# Fitting a nanobody to a Moraxella plasmid stabilization protein

This site on a plasmid stabilization protein from Moraxella poses a mixed chemical problem. Its largely helical surface places aromatic and aliphatic side chains beside acidic ones, so a binder must cover greasy patches without stranding charges away from water.

Target sequence: MYTVQASTEFVADFEQIIDDILQNYTQAYAEKIALMLDIQLETLKQSPKIYTTAPFSKNYRRFIIDGKYTAFYKIDEQNHTVILLNIFPSIRDLEVLLK

Starting nanobody: QVQLQESGGGLVQPGGSLRLSCAASGDVSSINRVGWYRQSPGKQRELVATINSGGSTKHVYSVKGRFTISRENAKNAWYLQMNSLKPEDTGVYYCHALLRSFRFSWGQGTQVTVSS

Backbone model:
């Protein structure tokens, strides 16, 4: 079973997403997004390779939350750790953001 | 789980000061960030200030220089010092905790009214 770590960049990205949802949508939607992320992180602990690699890097993997947010991670096999890298709205230019 | 309870709201004259408190109970070691939000009638809830577990703070432009977020680790409490209050600061102020699990909790809110 793998552990999951979040980079400082991932934490900041998620904070921005939640703040934007609370300002522009509903508290209930923010809770839905948070719950969906939590479920995905539990899945990654057991099956870190369940999602395919990103088109622009064989080292990065991705999953989509509610069809609206794309989360990126990598796997540190040596330490049995999933490292969360970033999370963005899915319509952004992901290659520019992940350099 | 984390529970949050706000206090310190009230009625104050323009130019006055209030100090809001947010007390946390439950799994308080899981808190990554605490923020204050406010909501005026007919408006969306807006961010006011945040402080993360490392002590780094952020304040929105409309309150910068007037409001200060801080924390007291020994009491599992966070504060919003509000100085030079204006009528547009009137609203319900909510404490928000973002947890390491990316789940979060809200307090029930405390009313701040700035009126002559």
């Amino acid at each position: 079973m793998y552990t999951v770590q979040a980079s400082t960049e991932f934490v900041a990205d998620f904070e921005q997403i939640i703040d934007d949802i609370l300002q522009n949508y509903t508290q209930a939607y923010a809770e839905k997004i948070a719950l969906m992320l939590d479920i995905q992180l539990e899945t990654l602990k057991q099956s870190p390779k369940i999602y395919t690699t990103a088109p622009f890097s064989k080292n990065y993997r991705r999953f989509i939350i509610d069809g609206k947010y794309t989360a990126f991670y990598k796997i540190d096999e040596q330490n049995h750790t999933v490292i969360l890298l970033n999370i963005f709205p899915s319509i952004r230019d992901l290659e520019v953001l992940l350099k | 789980q984390v529970q949050l309870q706000e206090s310190g709201g009230g009625l104050v004259q323009p130019g006055g000061s209030l100090r809001l408190s947010c007390a946390a109970s439950g799994d308080v070691s899981s808190i990554n960030r605490v923020g204050w939000y406010r909501q005026s009638p007919g408006k969306q809830r807006e961010l006011v200030a945040t402080i993360n577990s490392g002590g780094s703070t952020k304040h929105v432009y409309s309150v910068k220089g007037r409001f200060t977020i801080s924390r007291e680790n020994a009491k599992n409490a966070w504060y919003l010092q509000m100085n030079s209050l204006k009528p547009e600061d009137t609203g319900v102020y909510y404490c928000h905790a973002l947890l390491r699990s990316f789940r979060f909790s809200w307090g029930q809110g405390t009313q701040v009214t700035v009126s002559s």

The structures are computed, and every effect on binding comes from calculation rather than experiment. Numbering is sequential along each chain, not by an antibody scheme. Mutations are always in the nanobody, and each design is built from and compared with the template, the best design so far.

## Design 1

Q: In CDR3, L98 rests against target F14 and E15, and F104 against target I18, A30, E31 and A34. What do L98Q and F104Y do?

A: The design is predicted to bind far more weakly and is set aside. No reliable pose emerges. Both mutations bring polar groups to largely nonpolar contacts, which may make burial costly.

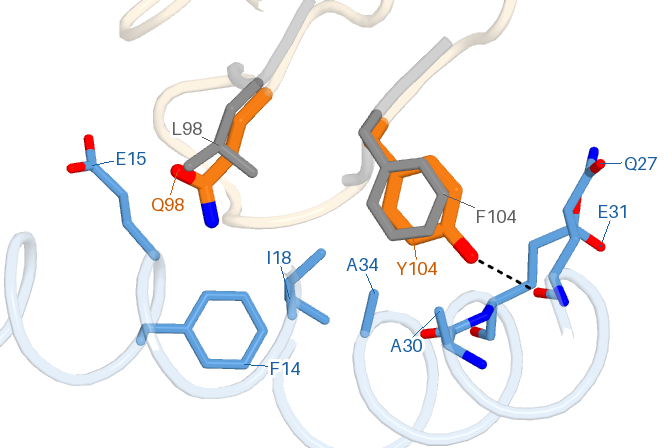
L98Q and F104Y near target F14, E15, I18 and A34, with old side chains gray, new ones orange and target residues blue. Dashes in these pictures mark polar contacts in a single prediction; the text counts only contacts that most of the models share.

## Design 2

Q: N32 in CDR1 grazes target V11, and S101 in CDR3 grazes target D38. How does N32Y with S101M fare?

A: Predicted binding is much weaker, so the template stays. The complex cannot be modelled with confidence. Both replacements are larger, and a light contact need not mean there is room to spare.

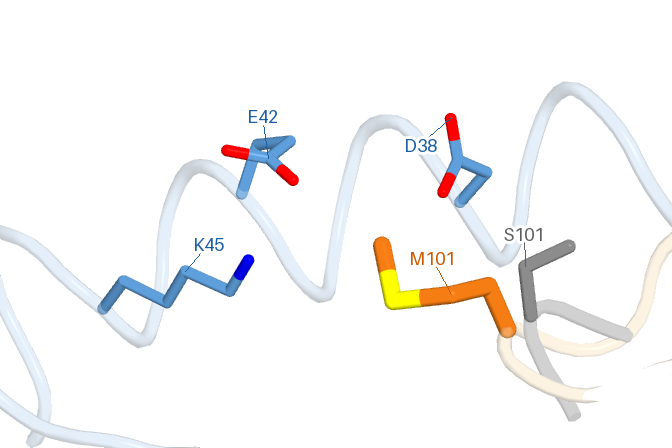
S101M beside target D38, E42 and K45.

## Design 3

Q: F102 in CDR3 sits among target A6, F10, V11, F14, L37 and L41, while L98 meets target F14 and E15. What follows from L98Y and F102S?

A: This pair is predicted to bind far more weakly and is dropped. It has no dependable pose. Serine probably leaves the hydrophobic pocket unfilled, though the tyrosine may also contribute.

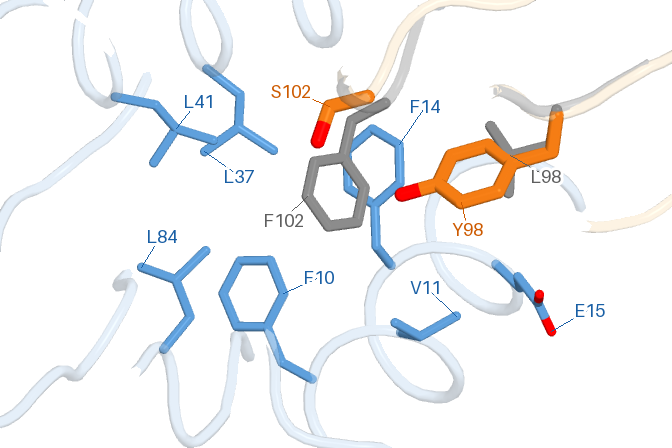
F102S and L98Y overlaid on the template's pose, near target F10, F14, E15 and L37.

## Design 4

Q: R103 in CDR3 lies along target A34 and L35 and forms a salt bridge with target D38, which S101 brushes. What about S101M with R103V?

A: Much weaker binding is predicted, and neither mutation is kept. The placement is uncertain. Valine gives up both reach and charge, but S101M also appeared in design 2 and could be responsible.

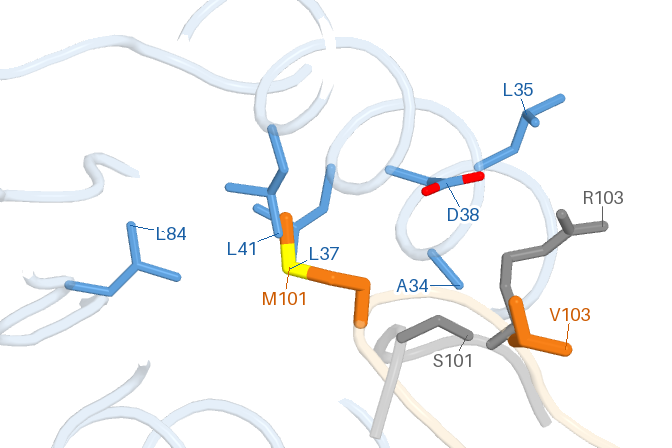
S101M and R103V overlaid on the template's pose, near target A34, L35 and D38.

## Design 5

Q: N32 only skims target V11, and F104 covers target I18, A30, E31 and A34. What is the effect of N32Q and F104M?

A: The design is predicted to bind more tightly and becomes the template. Q32 now packs against V11, while M104 keeps I18, A30 and E31 but loses A34. Glutamine's extra reach may help, as may a flexible methionine settling against the helices; their shares cannot be separated.

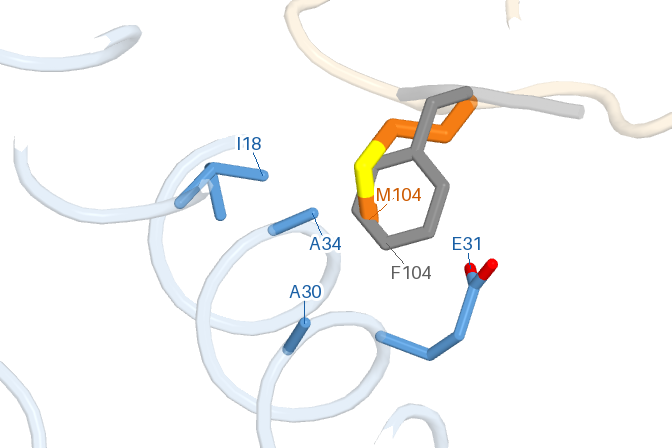
F104M among target I18, A30, E31 and A34.

## Design 6

Q: R33 in CDR1 forms salt bridges with target E15 and D19, and L98 leans on target F14 and E15. How do R33P and L98A compare?

A: They are predicted to weaken binding greatly, leaving the template unchanged. No trustworthy pose is found. Proline cannot donate hydrogen bonds and may strain the backbone, while alanine would cover little of F14.

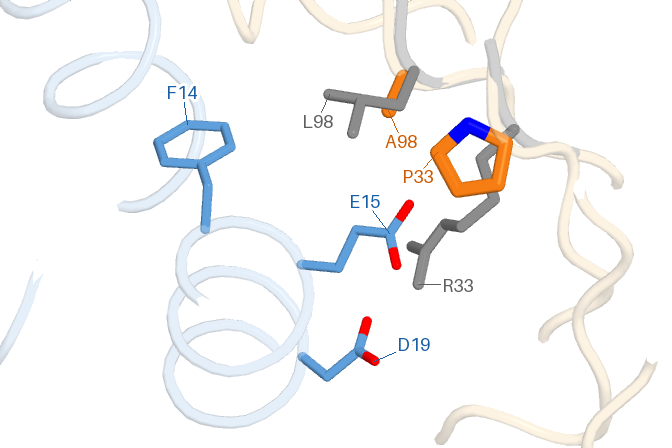
R33P and L98A overlaid on the template's pose, near target F14, E15 and D19.

## Design 7

Q: L98 contacts target F14 and E15, and F102 occupies the target pocket running from A6 to L41. What happens with L98R and F102W?

A: The design is predicted to bind more weakly and is not adopted. R98 keeps F14 and gains a salt bridge to E15, and W102 touches the same residues as phenylalanine did. These contacts do not explain the loss, though a crowded ring or a partly buried charge might.

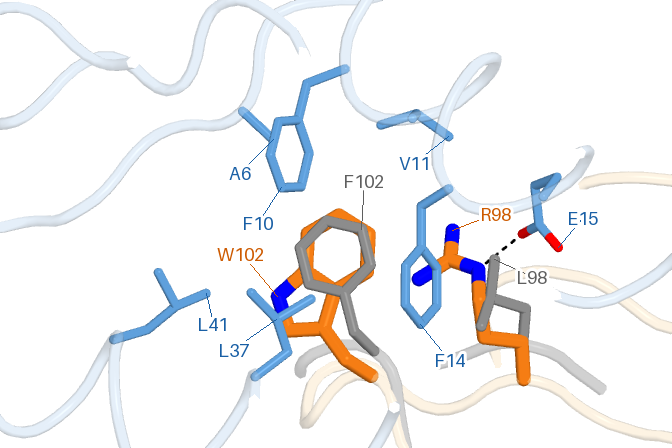
F102W and L98R with target F10, F14, E15, L37 and L41.

## Design 8

Q: R103 lies on target L35 and pairs with target D38, while M104 touches target I18, A30 and E31. What do R103Q and M104K bring?

A: Predicted binding falls sharply, and the template stands. There is no convincing pose. Lysine might seem suited to E31, but its charge would also sit by nonpolar I18 and A30. Glutamine may add a polar burden of its own.

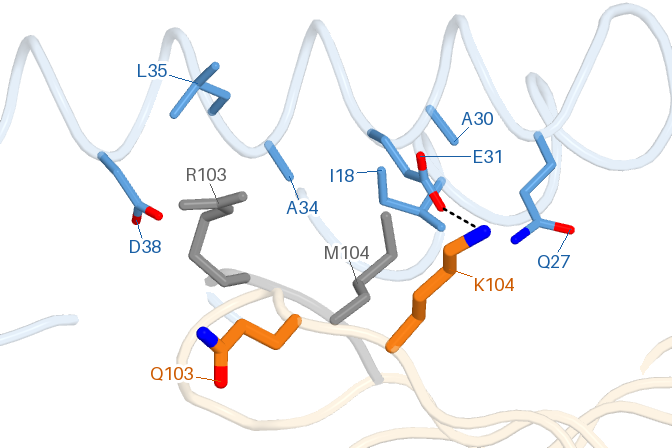
M104K and R103Q near target I18, A30, E31, L35 and D38.

## Design 9

Q: H96 in CDR3 has no steady target contact, whereas R103 meets target L35 and forms a salt bridge with target D38. How does H96K with R103M perform?

A: Tighter binding is predicted, making this the new template. K96 forms a salt bridge with E15, and M103 packs along A34, L35 and D38. The charge pair with D38 is therefore dispensable in this combination. The new salt bridge, the nonpolar packing or both could supply the gain.

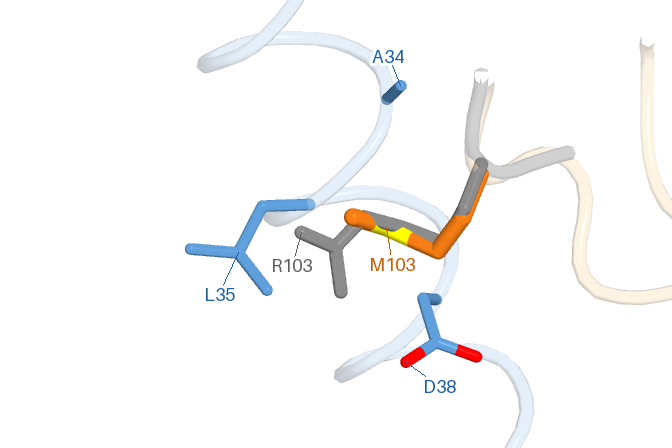
R103M against target A34, L35 and D38.

## Design 10

Q: S101 lightly touches target D38 and L41, and M104 rests on target I18 and A30. What comes of S101Y and M104T?

A: The design is predicted to bind much more weakly and is discarded. Its pose is unresolved. Tyrosine may be too bulky at 101, and threonine too short and polar to replace methionine.

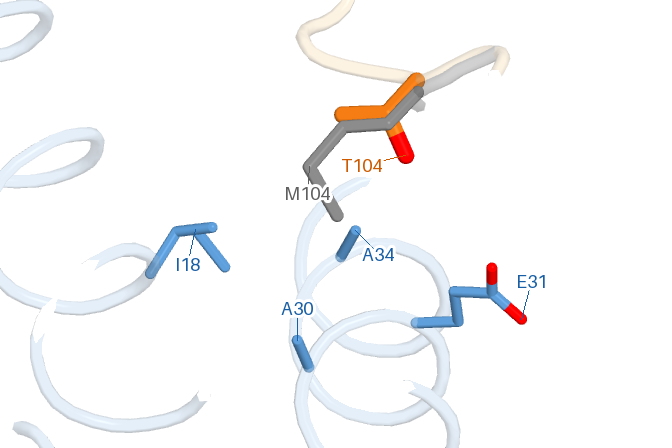
M104T overlaid on the template's pose, near target I18, A30, E31 and A34.

## Design 11

Q: R33 touches target V11 and pairs with target E15, while L98 contacts target F14 and E15. What is expected of R33Y and L98Y?

A: Far weaker binding is computed, so neither carries forward. No firm pose results. Two rigid rings may crowd the same stretch of helix around E15.

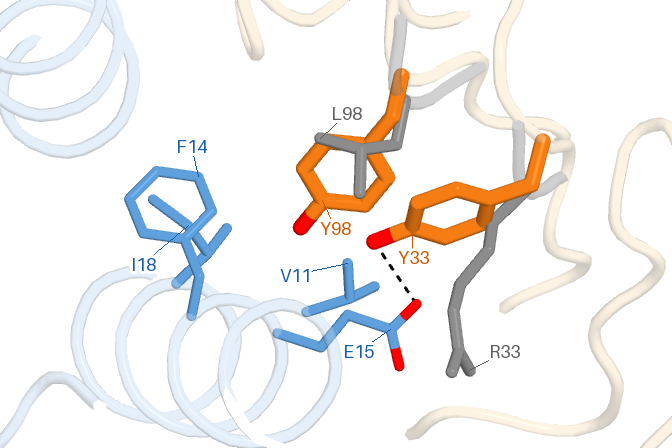
L98Y and R33Y near target V11, F14, E15 and I18.

## Design 12

Q: K96 forms a salt bridge with target E15, and F102 fills the pocket containing target F10, F14 and L37. What do K96R and F102Y change?

A: Despite their chemical similarity to the originals, they are predicted to bind far more weakly, and the template is retained. The pose is unreliable. Tyrosine's hydroxyl may lack a partner in the pocket, or arginine's broader tip may fit poorly.

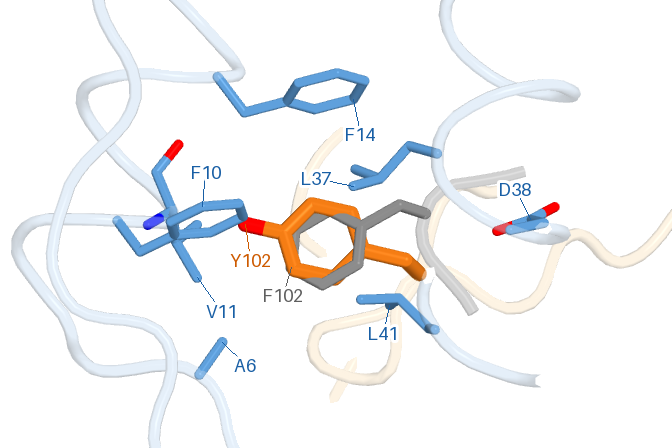
F102Y among target F10, V11, F14, L37 and L41.

## Design 13

Q: R33 contacts target V11 and makes a salt bridge with target E15, and S101 grazes target D38 and L41. How do R33N and S101T fare?

A: This design is predicted to bind more tightly and takes over as template. N33 packs against E15 and hydrogen bonds to it, while T101 only brushes D38. With K96 already pairing with E15, a compact neutral donor may suit better than another positive charge. Threonine could also help, although its contacts do not show how.

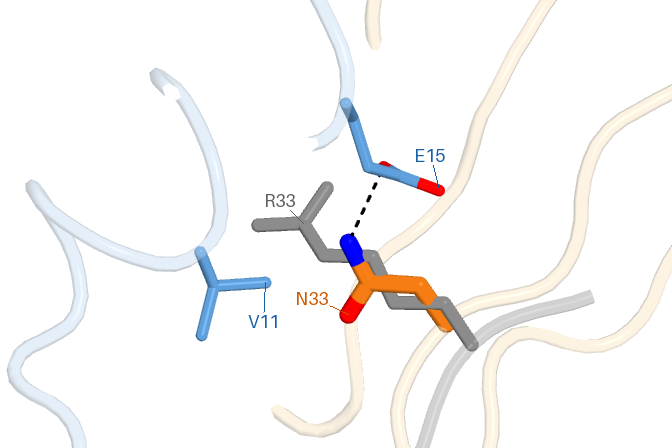
R33N beside target V11 and E15.

## Design 14

Q: N33 hydrogen bonds to target E15, and M103 lies on target A34 and L35. What is the result of N33F and M103Y?

A: Binding is predicted to be much weaker, and both mutations are left behind. The model gives no credible pose. Phenylalanine cannot hydrogen bond to E15, and tyrosine may follow the helix surface less readily than methionine.

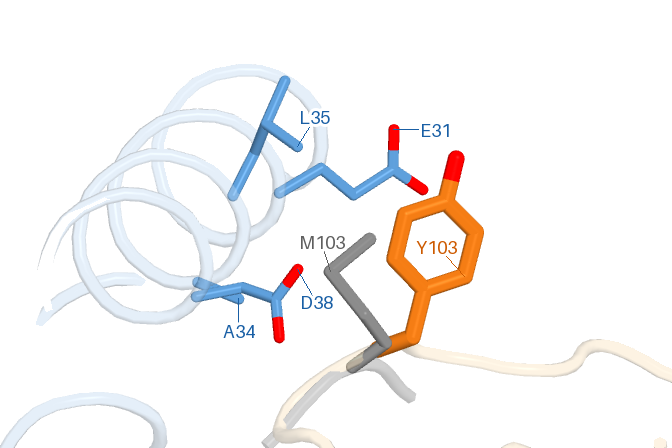
M103Y near target E31, A34, L35 and D38.

## Design 15

Q: M103 covers target A34 and L35, and M104 covers target I18, A30 and E31. What do M103S and M104L do?

A: The pair is predicted to bind more weakly, so the methionines remain. S103 merely grazes D38, while L104 keeps I18 and E31 and trades A30 for A34. Lost coverage of L35 is a plausible cause, but leucine's branched shape may matter too.

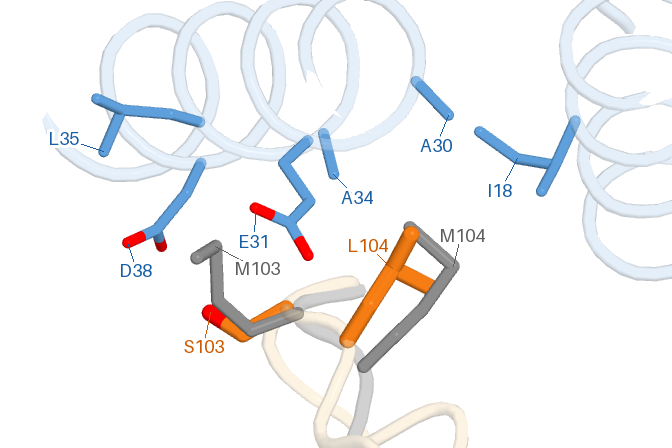
M104L and M103S with target I18, A30, E31, A34, L35 and D38.

## Design 16

Q: N33 hydrogen bonds to target E15, and F102 contacts target A6, F10, V11, F14, L37 and L41. What follows from N33E and F102M?

A: The design is predicted to bind far more weakly and is not kept. E33 touches V11 but brings a negative charge close to E15, and M102 reaches only F10, F14 and L37. Nanobody Q32, Y37 and Q44 also lose their respective packing on target V11, packing on D19 and hydrogen bond to the Y25 backbone. Repulsion and an underfilled pocket probably combine to unsettle the interface.

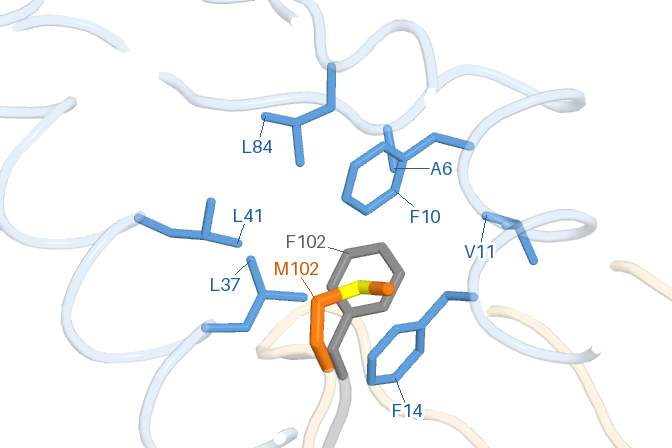
F102M among target A6, F10, V11, F14, L37 and L41.

## What the target wants

Design 13 is the best overall, carrying N32Q, R33N, H96K, S101T, R103M and F104M. It has a confidently modelled interface and is predicted to bind far more tightly than the starting nanobody.

Final sequence: QVQLQESGGGLVQPGGSLRLSCAASGDVSSIQNVGWYRQSPGKQRELVATINSGGSTKHVYSVKGRFTISRENAKNAWYLQMNSLKPEDTGVYYCKALLRTFMMSWGQGTQVTVSS

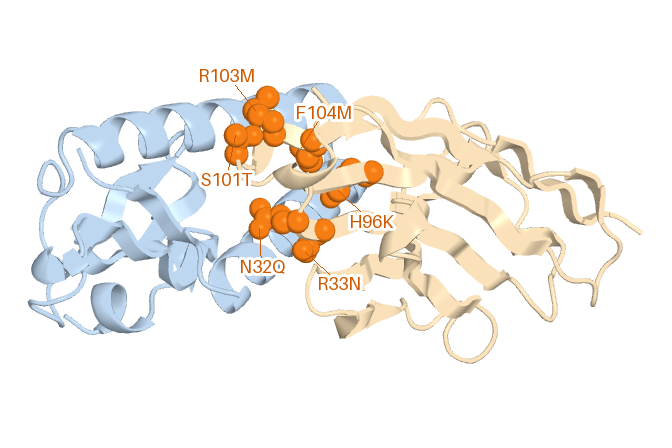
The final complex, with the target pale blue, the nanobody pale orange and side chains that differ from the start as orange spheres.

Mutations always came in pairs, so preferences at single positions are inferences. The predictions favor a hydrophobic CDR3 core: F102 in the pocket lined by target F10, V11, F14, L37 and L41, and L98 against target F14. Every design replacing either fared worse. Flexible, nonpolar methionines suit 103, over target A34 and L35, and 104, over target I18 and A30.

At target E15, the favored arrangement is a salt bridge from K96 and a neutral hydrogen bond from N33, with Q32 reaching target V11 nearby. Position 101 appears to need a small side chain.

The unmutated framework completes the modelled interface. Nanobody Y37 hydrogen bonds to target D19, R45 to target Q27 and Q44 to the target Y25 backbone, while L47 packs on target D19 and W106 on target L22 and Q27.

The predictions argue against aromatic rings at 32, 33, 98, 101 and 103, against polar or short side chains at 102 through 104, and against a negative charge facing target E15.